Designing a minibinder against ribosomal protein bS16

The starting design is a helical minibinder of 94 residues that lays its first and fourth helices against bS16, a protein of the bacterial small ribosomal subunit. All structures and shifts in binding described here are computed, and none has been checked by experiment.

Target: MATTIRLTRTGAKKQPSYRVVVADSRYPRDGRHIEIIGYYNPTREPVELKINEEKALKWLRQGAQPSDTVKYLLTKAGVMEKFKASAGK

Starting binder: HKSEKRKRVLRRIRNHLKFMKDFLSHYFGEDEGKEVFEEFDELMEELKEGDISSKELRKRFRKIRRMIKEKKPDLIEDVYFEVMEDLIDEFEDQ

Backbone model:
Amino acid sequence: MATTIRLTRTGAKKQPSYRVVVADSRYPRDGRHIEIIGYYNPTREPVELKINEEKALKWLRQGAQPSDTVKYLLTKAGVMEKFKASAGK
Amino acid sequence: HKSEKRKRVLRRIRNHLKFMKDFLSHYFGEDEGKEVFEEFDELMEELKEGDISSKELRKRFRKIRRMIKEKKPDLIEDVYFEVMEDLIDEFEDQ
């Protein structure tokens, strides 16, 4: 029903690492997910952010709602700019 | 001699605070966020000096979190807090 794009933690304590995932909004953050669309490793230098642009755009166009953090990350990756350009009429 | 490791962890903490501040700048108006961003800037400057204790760092971060939560209670996500807690824990170990 409602889908979100959010971060799911995969790193051990003191080793923060996250997947960017599409999931059902009713499930817990670290529960089941529909699809992985990227990775976010915030303590790397430089910060590691990898987004599969095609998958991200597909889900955004289908109405998936990114969390505020994911929206920011997608903006940094240039995905939100492309989504807004294709969505405007 | 762990001076270099300590400096690296403080740099990572400062970088994460920069990231948080930039994220927040998309959601706060300039006047609305002034106090919060001043707290960010003050903390980041102290981190450059490197004299701060892990206890003081947590205290300052918790103050920043409270200020954010007071203005936009649903904005701050657990991810930002989890990363900072991990970094401060690592700093404490140094």

The binder's helix 1 lies against the target's Tyr72 and reaches Thr43 and Glu45. Helix 4 covers the target's Pro16 and Tyr18, with acidic side chains facing Arg9, Lys14 and Arg29. Each variant is made from, and compared with, the working design, the best so far.

1. The binder's Glu82 forms a salt bridge with the target's Arg29 and a hydrogen bond with Tyr18. What follows from changing Glu82 to Tyr? The change is predicted to be harmful. No reliable pose emerges, plausibly because a neutral ring cannot replace the charge pairing.

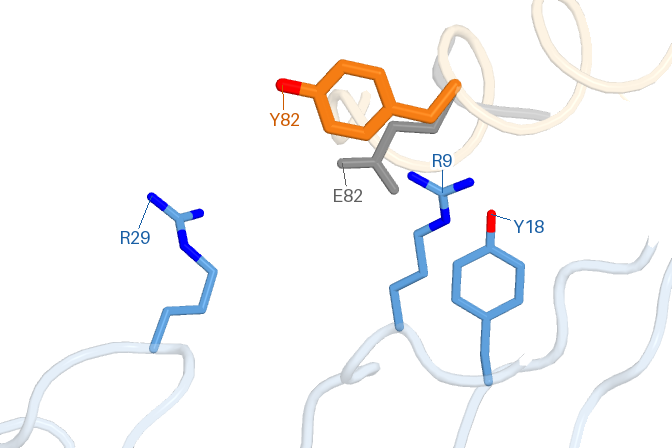
Glu82 to Tyr near the target's Arg9, Tyr18 and Arg29, with the old side chain gray, the new one orange and target residues blue. Here and below, any dashes link polar atoms that lie close in one sampled model; the text goes by what most predictions agree on, which may be fewer bonds.

2. The binder's Tyr27 grazes the target's Asp68. Does changing Tyr27 to Val matter? It is predicted to be harmless, but brings no gain and is not kept. Valine makes no steady contact, and hydrogen bonds to the target's backbone at Thr43, Asp68 and Thr69 disappear, apparently at little cost.

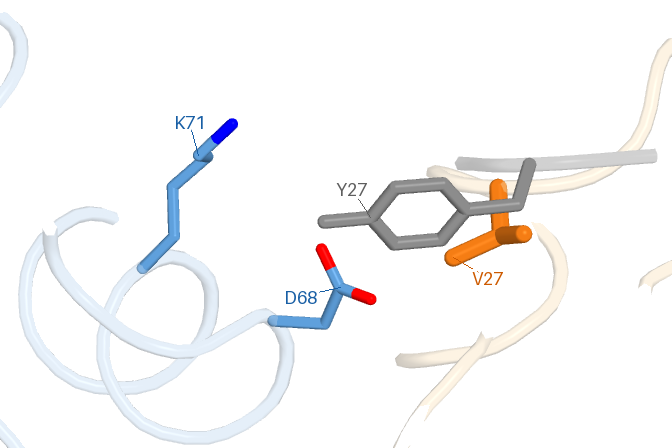
Tyr27 to Val beside the target's Asp68 and Lys71.

3. What about His26 to Leu, where the binder brushes the target's Tyr72, together with Glu82 to Leu, where it bonds to Tyr18 and Arg29? The pair is expected to hurt, and yields no dependable pose. Losing the acid again is a likely cause, though position 26 may contribute.

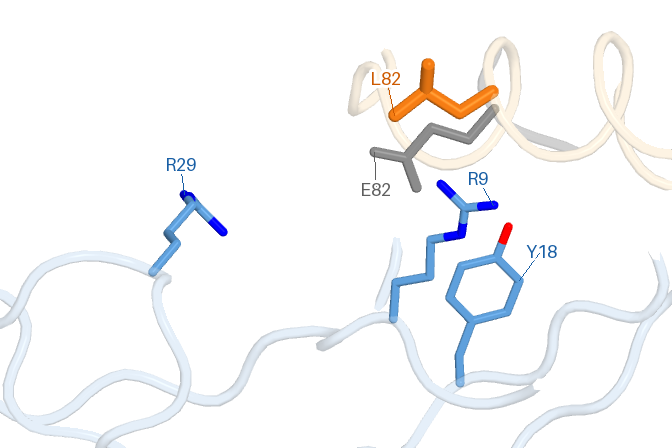
Glu82 to Leu with the target's Arg9, Tyr18 and Arg29.

4. The binder's Tyr80 rests against the target's Thr69. How does Tyr80 to Gln fare? It is computed to be strongly favorable and enters the working design. Glutamine forms a hydrogen bond with Thr69, and the binder's Val79 gains contact with Arg29, although Glu77 loses its bond to the Thr69 backbone. A slimmer polar side chain probably suits the threonine's hydroxyl and lets helix 4 settle.

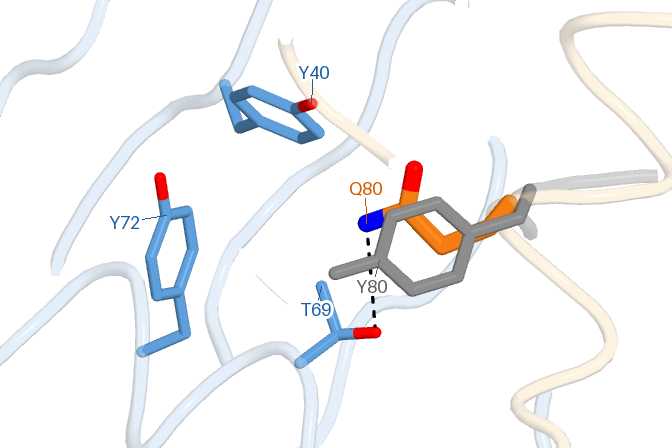
Tyr80 to Gln among the target's Tyr40, Thr69 and Tyr72.

5. The binder's Asp86 pairs with the target's Arg9 and touches Lys14 and Pro16, while Asp93 pairs with Lys14. What do Asp86 to Tyr and Asp93 to Lys do together? They are predicted to be severely damaging. Tyrosine lies against Gln15, Pro16 and Thr43, but lysine finds no partner, and the binder's Val79, Val83 and Leu87 each lose a contact. Removing two salt bridges from a basic surface could explain this.

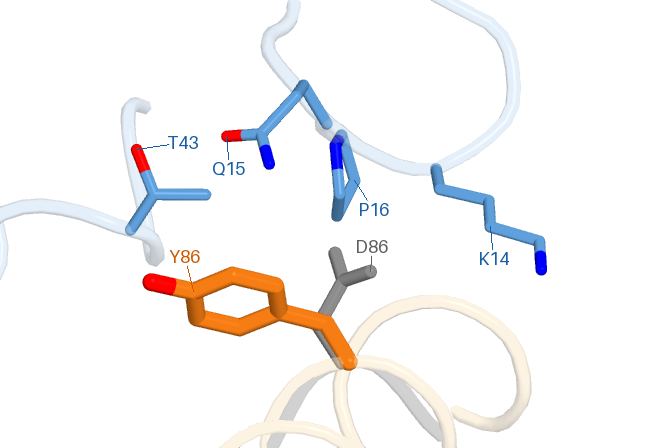
Asp86 to Tyr in superimposed models, with the target's Lys14, Gln15, Pro16 and Thr43.

6. Suppose Asp86 to Tyr, at the Arg9 salt bridge, comes instead with His26 to Phe, where the binder now leans on the target's Tyr72. What then? This variant is expected to hurt greatly. Phe26 only skims Lys71 and Thr75, while Tyr86 again meets Gln15, Pro16 and Thr43. The binder's Phe23 and Tyr27 gain contacts, but helix 4 loses its hold on Arg9 and Lys14. Suspicion falls on the change shared with variant 5.

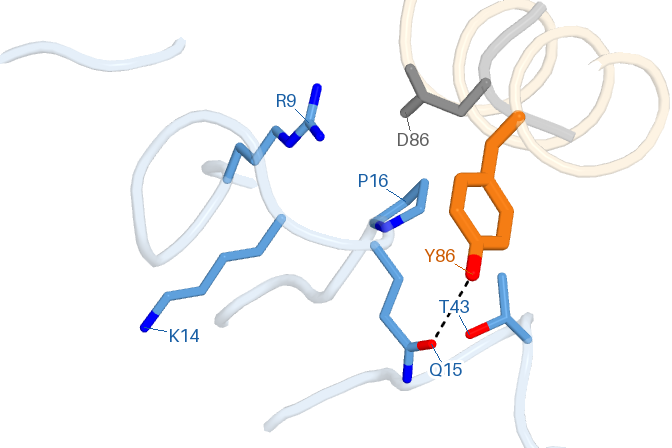
Asp86 to Tyr with the target's Arg9, Lys14, Gln15, Pro16 and Thr43.

7. The binder's Phe19 sits on the target's Tyr72 and Leu73, and Val83 on Pro16, Tyr18 and Pro42. How do Phe19 to Tyr and Val83 to His fare? Together they are computed to be highly unfavorable. The pose becomes uncertain. Both put larger, more polar groups on hydrophobic surfaces, so either could be responsible.

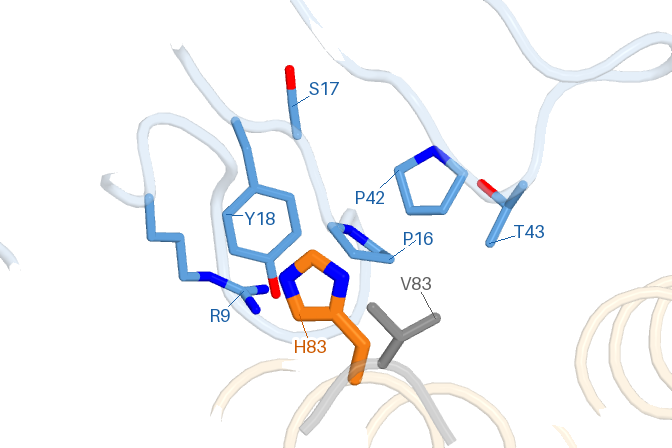
Val83 to His in superimposed models, near the target's Pro16, Tyr18 and Pro42.

8. What does Asp86 to Tyr do alone, at the binder's contact with Arg9, Lys14 and Pro16? It is predicted to be very harmful. The ring touches the target's Lys14, Gln15, Pro16 and Thr43, but the Arg9 salt bridge is gone, and the binder's Leu75, Glu77 and Val79 lose contacts. Extra surface apparently cannot replace a small, well-placed acid. This change could by itself account for variants 5 and 6.

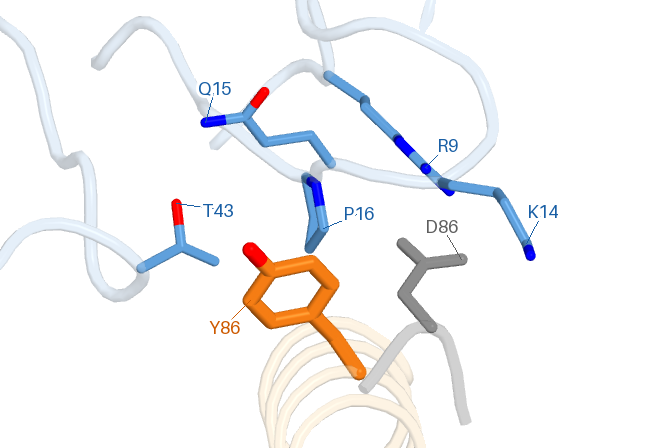
Asp86 to Tyr beside the target's Arg9, Lys14, Gln15, Pro16 and Thr43.

9. The binder's His26 leans on the target's Tyr72, while its loop residue Ile76 has no steady contact. What comes of His26 to Phe with Ile76 to Asp? The combination is predicted to be advantageous, and both changes are kept. Phe26 covers Tyr72 and Thr75, and Asp76 nestles against Asp68, making backbone hydrogen bonds with Asp68 and Thr69. The binder's Phe23 also reaches Thr69, and Tyr27 bonds to the Asp68 backbone. Broader hydrophobic contact and a better seated loop may both contribute.

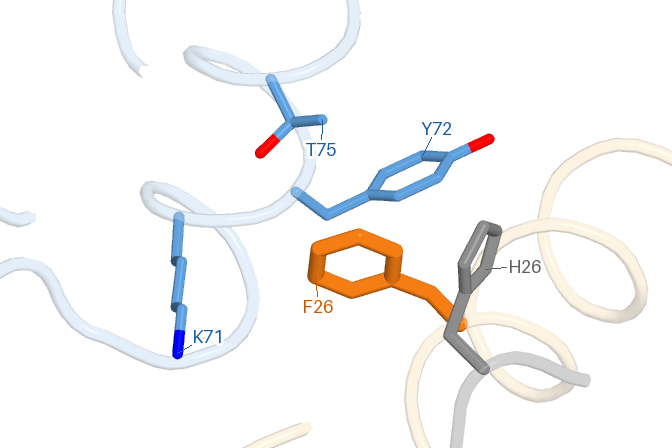
His26 to Phe with the target's Lys71, Tyr72 and Thr75.

10. The binder's Arg12 now barely reaches the target's Thr43 and Glu45, and Leu24 has no steady contact. What is the effect of Arg12 to Leu with Leu24 to Ala? The pair is expected to help and joins the working design. Leu12 fits against Thr43 and Glu45, probably covering their nonpolar portions better than flexible arginine does. Ala24 stays off the target, though an indirect effect cannot be excluded.

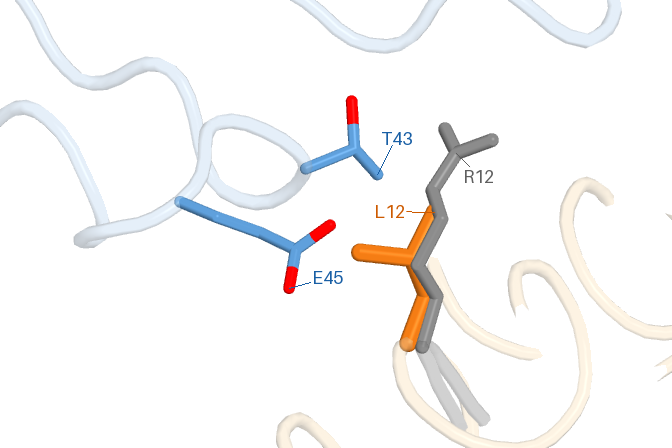
Arg12 to Leu beside the target's Thr43 and Glu45.

11. The binder's Asp22 by now only grazes the target's Tyr72, and Glu38 on helix 2 has no stable contact. How do Asp22 to Gly and Glu38 to Lys fare? They are predicted to be tolerated, without gain, and are left behind. Gly22 still grazes Tyr72 and Lys38 has no partner, suggesting that neither side chain carries much of this interface.

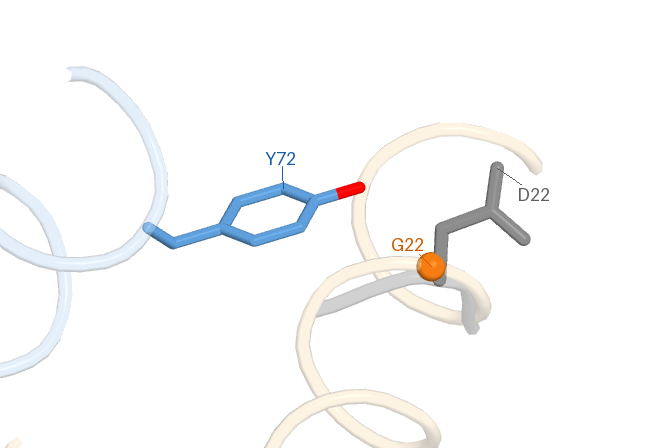
Asp22 to Gly near the target's Tyr72.

12. The binder's Leu12 touches the target's Thr43 and Glu45, and Leu75 touches Asp68. What about Leu12 to Met with Leu75 to Phe? This variant is computed to be unfavorable. Met12 keeps only Thr43, while Phe75 still meets Asp68. The binder's Gln80 gains a hydrogen bond to Tyr40, but Asp86 slips off Pro16 and Asp89 off Lys14. Leucine's shape may fit better at either position.

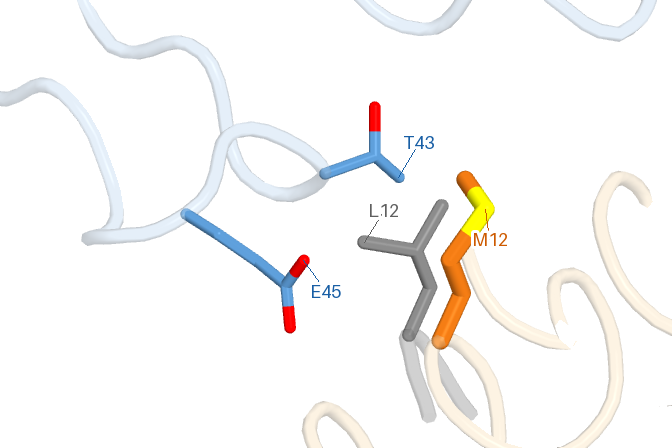
Leu12 to Met with the target's Thr43 and Glu45.

13. The binder's Glu70, on helix 3, makes no steady contact. Does Glu70 to Lys register? The reversal is predicted to be harmless but no improvement, so it is not adopted. Lysine also stays clear of the target, which probably explains the indifference.

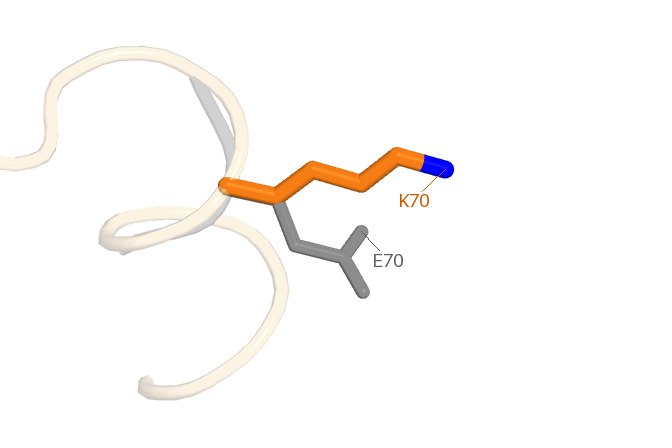
Glu70 to Lys, with no target residue close enough to draw.

14. The binder's Phe23 spans the target's Asp68, Thr69 and Tyr72, and Leu75 adjoins Asp68. What results from Phe23 to Thr with Leu75 to His? The pair is predicted to be damaging. His75 adds a hydrogen bond to Asp68, but Thr23 reaches only Tyr72, and the binder's Phe19 and Asp76 each lose a contact. The new bond probably cannot repay the loss of the ring.

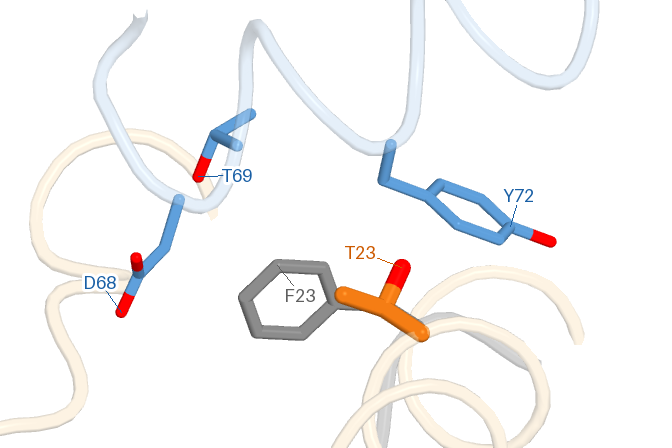
Phe23 to Thr among the target's Asp68, Thr69 and Tyr72.

15. The binder's Phe19 now touches the target's Tyr40, Tyr72, Leu73 and Lys76, while Asp22 skims Tyr72. How do Phe19 to Val and Asp22 to Val fare? They are expected to hurt. Both valines contact only Tyr72, and the binder's Leu12 loses Thr43. Valine is likely too short to fill the space at position 19, although neither change is tested alone.

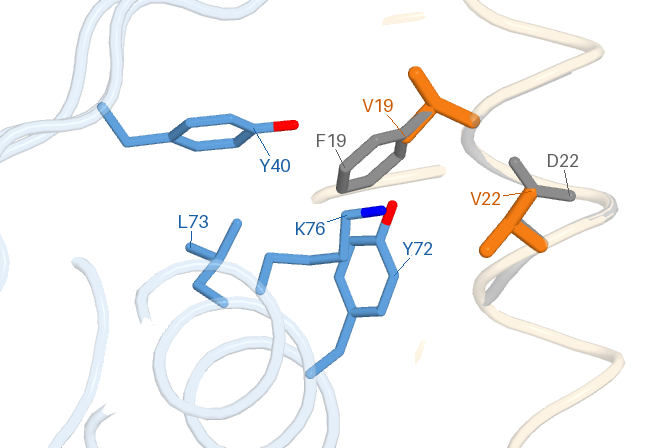
Phe19 to Val and Asp22 to Val with the target's Tyr40, Tyr72, Leu73 and Lys76.

16. The binder's Lys71, on helix 3, has no lasting target contact. What does Lys71 to Glu do? Its computed effect is neutral, and the working design stands. Glutamate finds no partner either, so charge here seems unimportant.

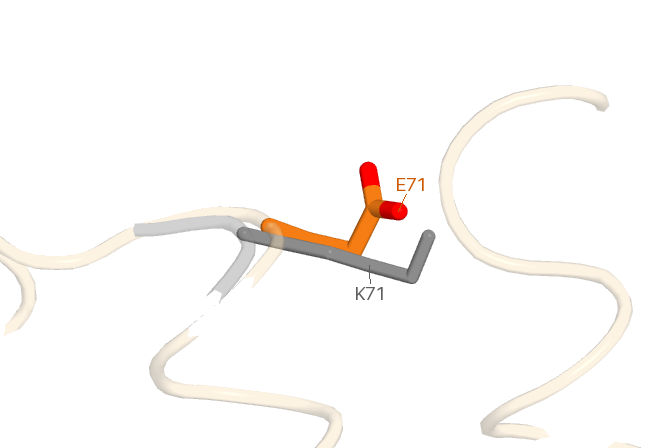
Lys71 to Glu, with no target residue within drawing range.

The best design is variant 10, which carries Arg12 to Leu, Leu24 to Ala, His26 to Phe, Ile76 to Asp and Tyr80 to Gln. It is predicted to bind far better than the start, with a confidently modelled interface.

Final binder: HKSEKRKRVLRLIRNHLKFMKDFASFYFGEDEGKEVFEEFDELMEELKEGDISSKELRKRFRKIRRMIKEKKPDLDEDVQFEVMEDLIDEFEDQ

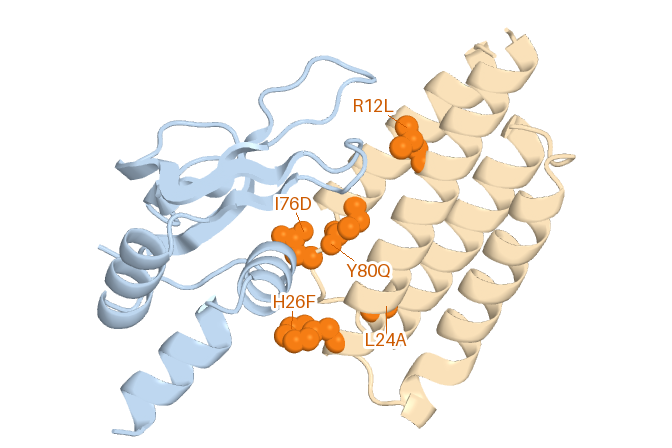
The final complex, with the target pale blue, the binder pale orange and side chains that differ from the start as orange spheres.

The predictions favor a binder that pairs acids with the target's basic patch and covers its nonpolar surfaces closely. The binder's Glu82 and Asp86 meet the target's Arg9, Tyr18 and Arg29, with Asp89 and Asp93 beside Lys14. Phenylalanines at binder positions 19, 23 and 26 surround the target's Tyr72, Val83 fits against Pro16, Tyr18 and Pro42, and Leu12 covers Thr43 and Glu45. Near the target's Asp68 and Thr69, the favored loop has Leu75 and Asp76. Glutamine is strongly preferred to tyrosine at binder position 80, although its bond to Thr69 is not a steady feature of the final model.

The clearest thing to avoid is trading the acid at binder position 82 or 86 for a bulky neutral side chain. Evidence from paired changes also argues against shrinking Phe19 or Phe23, or adding polar bulk at positions 19 and 83. Charge reversals away from the interface bring no predicted benefit.